# Designing a minibinder against terpredoxin

A glutamate sits at the entrance to a cysteine-rich loop on the target, terpredoxin from Pseudomonas sp. An 85-residue, three-helix minibinder is modelled against this loop and the neighbouring helices. Nothing here is measured in a lab: every structure and every effect is a computed prediction.

Target sequence: PRVVFIDEQSGEYAVDAQDGQSLMEVATQNGVPGIVAECGGSCVCATCRIEIEDAWVEIVGEANPDENDLLQSTGEPMTAGTRLSCQVFIDPSMDGLIVRVPLPA

Starting binder sequence: SQYDRQMRNFPEHLRIIVKIFKNAPGGLEKAIRFFERALERNDAYFRRQERRVKDDPEERRRLIRAHREMQRQWRREIRRLKREQ

A model of the two together, with the target as the first chain:
């Protein structure tokens, strides 16, 4: 599937993803800035935080309880699209997915 | 490499998360269960990366080293938490 990362400072990155990869893996493997991935997808850090574009929230689905706990622990404002990119796994329904990389805190 | 950075920063992330969850409702038991699930996620992550780079021996060696070290550190932290019970 084709995924578009929109970084507020450096622009758009349209990249090809494989089913079963996490968004974090796709971003880091393609040099998308702003996603640090310091915990390697273990869901114990918030360095892979992203915002799923509103039109895609229903397709991507909701955060799991561990992800929500970690996101809430940061104290940062959350929207319906706020996810940890390490917990979003690509499947064929996500072709054309748009993901916003937030500004650094 | 990104795996070197992950290994370098990993102990600090573990310490921060322990602090957050140990003092939350549910306490130490919740923190232990959280880290046990996180250990499984870390293992799955490295297995996916190892499959991706099977044709790059240098990168594969770096991945295997990082995987082994992070799993070891993670298990050590879980044991430490269980001793506090």
């Amino acid at each position: 599937p084709r995924v578009v990362f929109i970084d507020e400072q450096s622009g758009e990155y349209a990249v090809d993803a494989q089913d079963g990869q996490s968004l974090m893996e796709v971003a880091t493997q393609n040099g998308v800035p702003g996603i640090v991935a310091e915990c390697g997808g273990s869901c114990v850090c918030a360095t892979c935080r992203i915002e799923i574009e509103d039109a895609w929230v229903e397709i991507v689905g909701e955060a799991n309880p561990d992800e929500n706990d970690l996101l809430q622990s940061t104290g940062e404002p959350m929207t319906a699209g706020t996810r940890l990119s390490c917990q979003v796994f690509i499947d064929p329904s996500m072709d054309g997915l748009i993901v916003r990389v937030p500004l650094p805190a | 490499s990104q795996y070197d950075r992950q290994m370098r920063n990993f102990p600090e992330h573990l310490r921060i998360i322990v602090k957050i969850f140990k003092n939350a409702p549910g306490g130490l038991e919740k923190a232990i269960r959280f880290f046990e699930r996180a250990l499984e996620r870390n293992d799955a992550y490295f297995r996916r990366q190892e499959r991706r780079v099977k044709d790059d021996p240098e990168e594969r060696r770096r991945l295997i080293r990082a995987h082994r070290e992070m799993q070891r550190q993670w298990r050590r932290e879980i044991r430490r938490l269980k001793r506090e019970q």

Every edit is made to the working design, meaning the best binder so far.

## Design 1

Q: Binder Q6 touches target A37 and E38, while binder R41 engages target S42, C43 and D66. Suppose Q6->I and R41->K are introduced. What happens to binding?

A: It probably weakens, so both edits are dropped. I6 keeps some packing but loses a hydrogen bond, and K41 turns to target Q87, abandoning the D66 salt bridge. Either loss could matter.

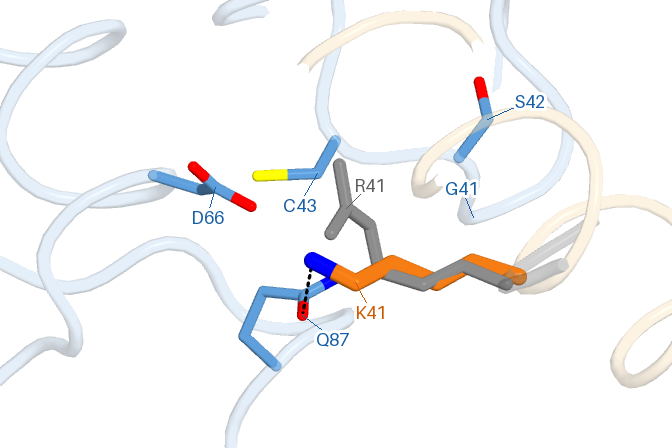
R41->K, with the old side chain gray, the new one orange, and target residues including S42, D66 and Q87 blue. The close-ups each come from a single predicted structure, whose polar contacts are dashed; a bond that most other predictions lack is treated as absent in the text.

## Design 2

Q: Binder Q2 grazes target T28, and binder R41 links target S42 and D66. Do Q2->D and R41->Y leave affinity intact?

A: No, predicted affinity drops sharply, and neither edit stays. No reliable binding arrangement emerges. Tyrosine cannot replace arginine's salt bridge, though D2 may share the blame.

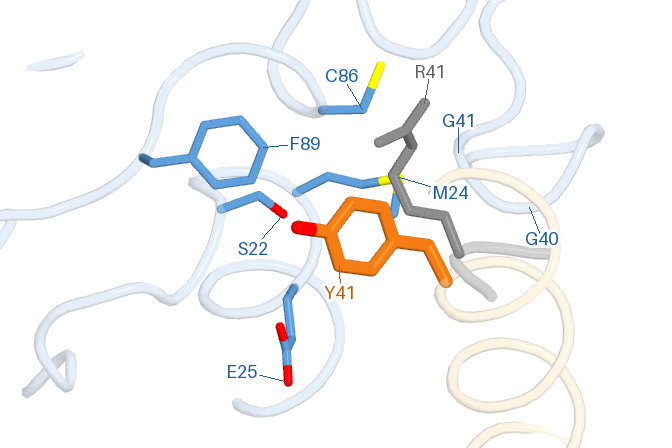
R41->Y near target M24, E25 and F89, with the old binder overlaid on the new pose.

## Design 3

Q: Binder Q2 hardly reaches target T28, and binder Q6 hydrogen-bonds to the target's A37 backbone. What is the expected effect of Q2->Y and Q6->M?

A: They are expected to enhance binding, and both enter the working design. Y2 lies against target T28 and A37 and takes over the backbone bond, while M6 covers target E38 and G40. Together they probably bury more surface without sacrificing that bond.

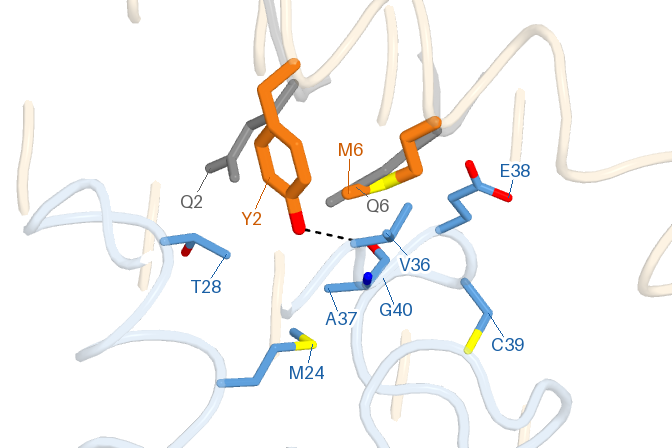
Q2->Y and Q6->M beside target T28, A37, E38 and G40.

## Design 4

Q: Binder M7 has no lasting target contact, and binder N42 hydrogen-bonds to the target's G40 backbone. What do M7->G and N42->Q do to binding?

A: Predicted binding holds steady, and the pair is not adopted. G7 bonds backbone to backbone with target E38, but Q42 only brushes target S42, and binder M6 leaves E38. Gains and losses may cancel.

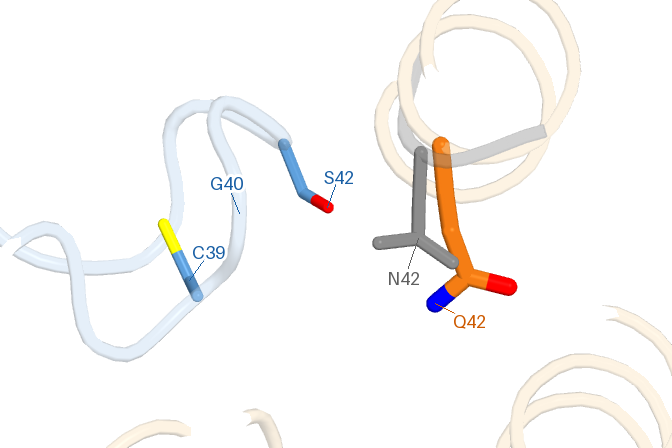
N42->Q near target C39, G40 and S42.

## Design 5

Q: Binder N42 reaches from helix 2 to target G40. Is binding lost with N42->Q alone?

A: No, a slight gain is predicted, and Q42 is kept. It hydrogen-bonds to the target's C39 backbone and rests against S42. The longer amide may fit this loop a little better.

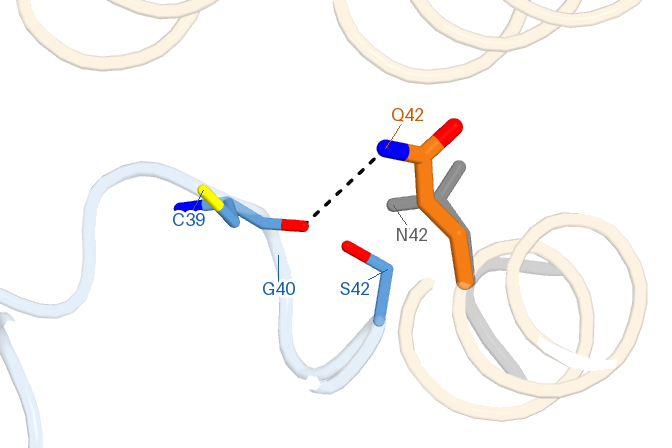
N42->Q beside target C39, G40 and S42.

## Design 6

Q: In helix 2, binder F34 covers target V44 and D66, and binder Y45 covers target M24, E25 and G40. Suppose F34->N and Y45->T are introduced. What happens?

A: Binding likely weakens greatly, so both edits are discarded. The binder cannot be placed with confidence. Small polar residues presumably cannot replace the packing of the rings, though their separate contributions are unknown.

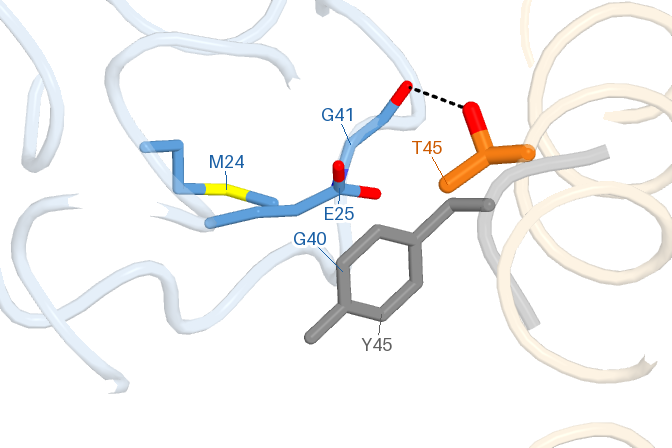
Y45->T near target M24, E25, G40 and G41.

## Design 7

Q: Binder Q49, in helix 2, hydrogen-bonds to target E25 and Q29. Does Q49->N leave affinity intact?

A: Yes, predicted affinity is about the same, and Q49 stays. N49 still bonds to target Q29 and touches E25, suggesting that the hydrogen bond to E25 is dispensable.

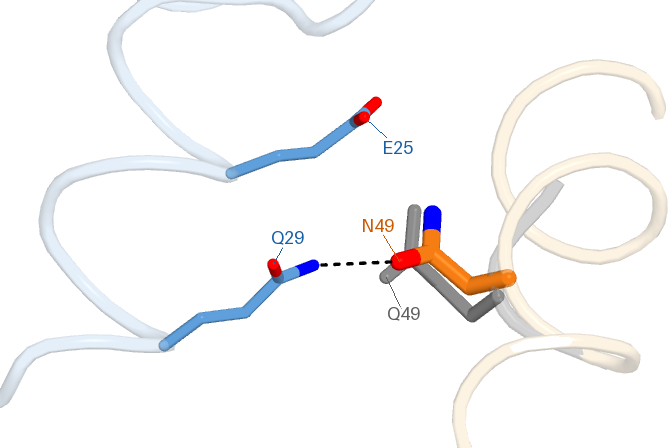
Q49->N beside target E25 and Q29.

## Design 8

Q: Binder Q49 still spans target E25 and Q29. What is the expected effect of Q49->K?

A: It is expected to diminish binding severely and is rejected. Lysine might seem suited to target E25, but no dependable pose remains to explain the result. Perhaps another positive charge fits poorly beside binder R48 and R52.

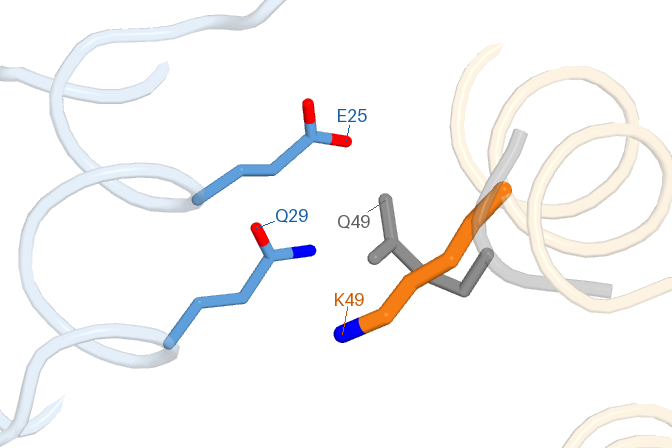
Q49->K near target E25 and Q29.

## Design 9

Q: Binder M6 contacts target E38 and G40, while binder R48 pairs with target E25 and leans on F89. What do M6->K and R48->K do to binding?

A: They greatly weaken predicted binding, and neither is kept. The modelled complex is too uncertain to read. Charging a nonpolar packing position or losing arginine's broad, flat tip could be responsible.

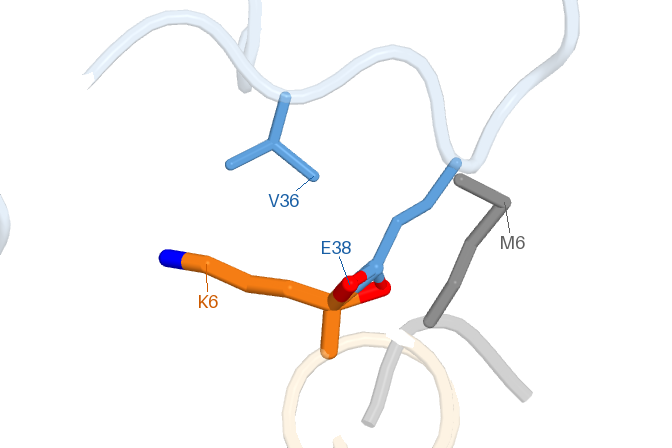
M6->K near target V36 and E38, with the old binder overlaid on the new pose.

## Design 10

Q: Binder Y2 touches target T28 and bonds to A37, while binder R52 rests on target Q29. Is binding lost with Y2->E and R52->Q?

A: Yes, modelled binding declines, so the working design stands. Q52 hydrogen-bonds to target Q29, but E2 only skims the surface, and binder N9 loses target E38. A looser N-terminal binder loop is a plausible cause.

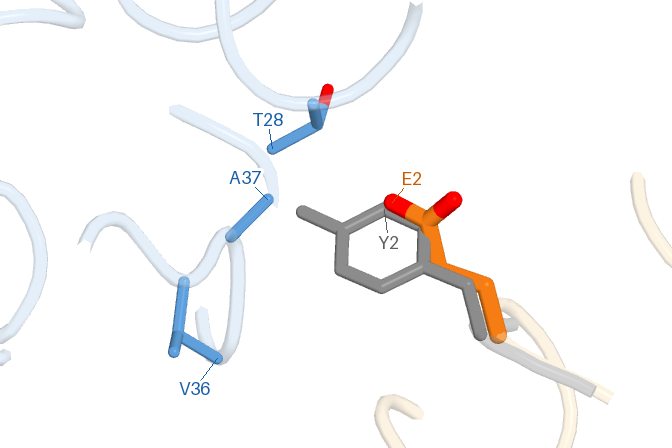
Y2->E near target T28, V36 and A37.

## Design 11

Q: Binder W74, in helix 3, sits against target V44. Suppose W74->L is introduced. What happens to binding?

A: It likely improves, and L74 is carried forward. Leucine makes no stable target contact, so the benefit appears indirect. Binder F10 now reaches target V44, and binder Y2 and R5 gain packing against target A37 and E38. Removing the bulky ring may let them settle.

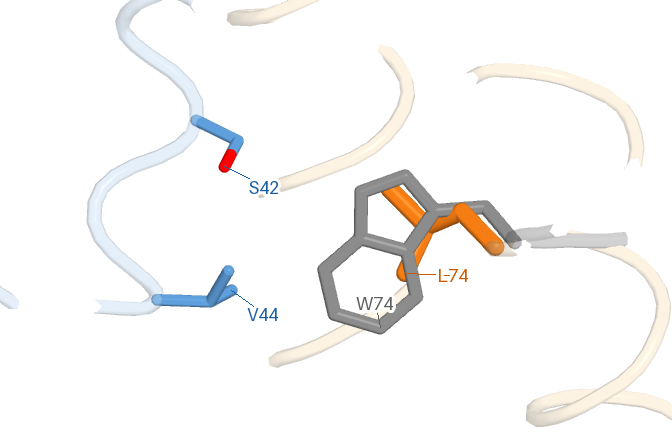
W74->L near target S42 and V44.

## Design 12

Q: Binder M6 and N9 both touch target E38, with N9 hydrogen-bonding to it. Do M6->K and N9->T leave affinity intact?

A: No, computed affinity drops, and both are set aside. Neither new residue holds the target, and binder Y2 shifts from target A37 to C45 and A46. The contacts around E38 probably help position the binder's loop.

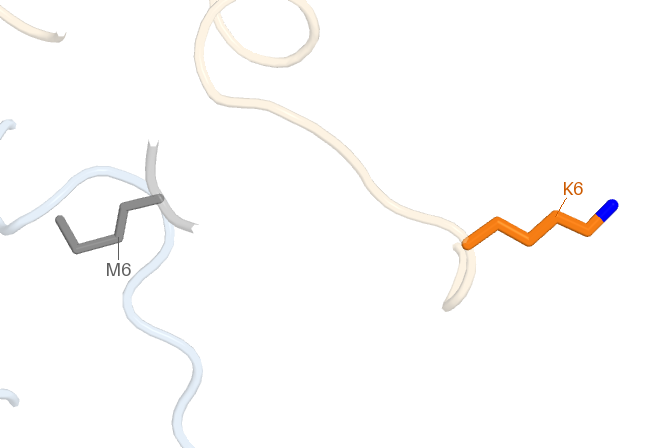
M6->K, with the old binder overlaid on the new pose and no target residue close enough to draw.

## Design 13

Q: Binder R37 forms a salt bridge with target D66, and binder Q42 touches target S42. What is the expected effect of R37->H and Q42->N?

A: Little effect is expected, and the working design is unchanged. H37 hydrogen-bonds to target D66, and N42 regains the target's G40 backbone. These polar contacts seem to be adequate substitutes.

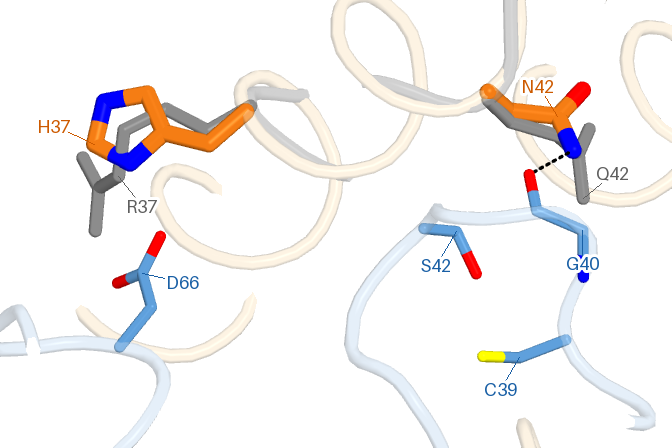
R37->H and Q42->N with target G40, S42 and D66.

## Design 14

Q: Binder M7 lacks a steady target partner, and binder R52 lies against target Q29. What do M7->K and R52->E do to binding?

A: They weaken predicted binding and are dropped. K7 finds no partner either, E52 scarcely meets target Q18 and Q29, and binder R5 loses its salt bridge to target E38. An acid may be unwelcome in the vicinity of target E25, but neither edit is tested alone.

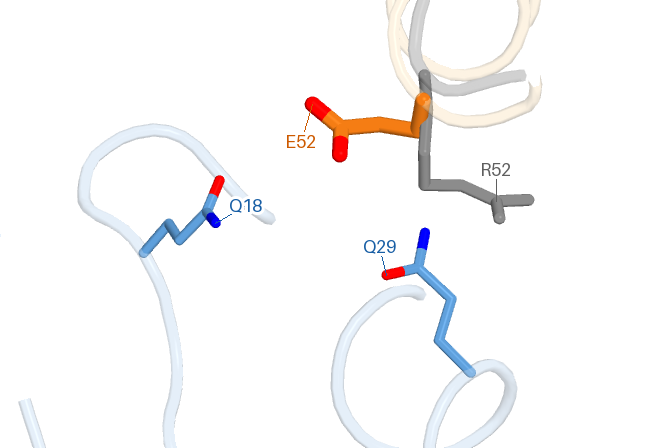
R52->E near target Q18 and Q29.

## Design 15

Q: Binder Y2 bonds to target A37, and binder R48 engages target E25 and F89. Is binding lost with Y2->W and R48->K?

A: Yes, predicted binding declines, so Y2 and R48 remain. W2 still packs and now bonds to the target's V36 backbone. K48 keeps the salt bridge to target E25 and bonds to G20. These contacts do not readily explain the decline, although packing on target F89 and the bridge from binder R5 to target E38 both disappear.

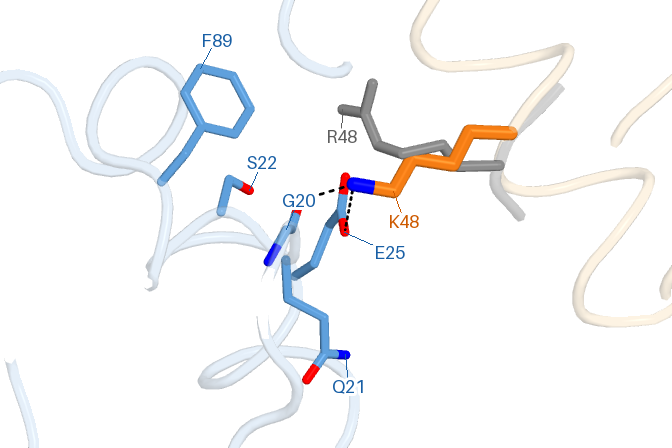
R48->K near target G20, E25 and F89.

## Design 16

Q: Neither M7, in the binder's loop, nor V18, in its first helix, consistently touches the target. Suppose M7->G and V18->Q are introduced. What happens?

A: Predicted binding improves greatly, and both are kept. G7 bonds backbone to backbone with target E38, binder R5 switches to the backbones of target I35 and V36, and binder Q18 makes no steady contact. Glycine's flexibility may help the loop fit. However, M7->G makes the same bond in design 4 without a net gain, so V18->Q or the earlier W74->L may matter too.

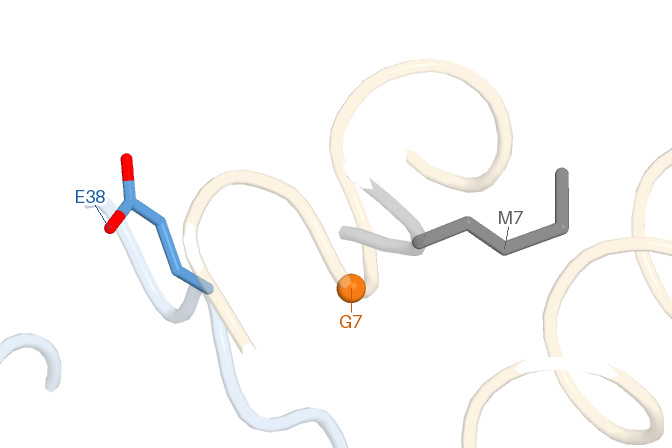
M7->G beside target E38.

## What this target wants

Design 16 is the best overall, with far better predicted binding than the start. It carries Q2->Y, Q6->M, M7->G, V18->Q, N42->Q and W74->L.

Final binder sequence: SYYDRMGRNFPEHLRIIQKIFKNAPGGLEKAIRFFERALERQDAYFRRQERRVKDDPEERRRLIRAHREMQRQLRREIRRLKREQ

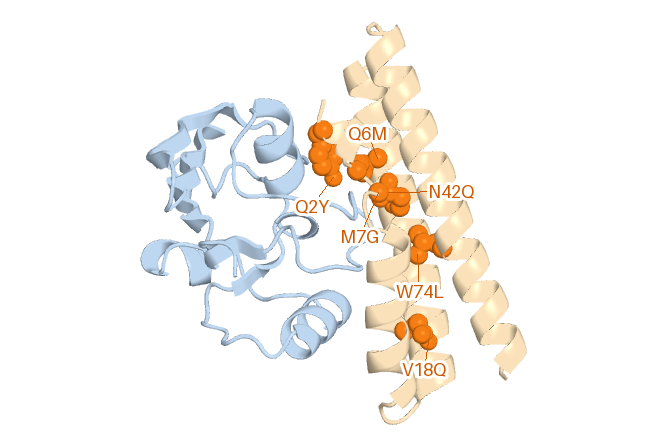
The final complex, with the target pale blue, the binder pale orange and side chains changed from the start as orange spheres.

The predictions favor a binder loop that follows the target's backbone around E38, with tyrosine at 2, methionine at 6, glycine at 7 and hydrogen-bond donors at 5 and 9. Nonpolar binder residues F10, L14, F34 and F35 surround target V44, while leucine does better than tryptophan at binder position 74.

Along helix 2, the favored binder offers K30, R37, R41 and R48 to the target's acidic D69, D66 and E25. It also keeps an aromatic ring at 45 and neutral amides at 42 and 49.

The predictions argue most directly against lysine at binder position 49. With less certainty, because these edits come in pairs, they also disfavor acids at 2 or 52, lysine at 6 or 48, replacing R41, and shrinking the rings at 34 and 45.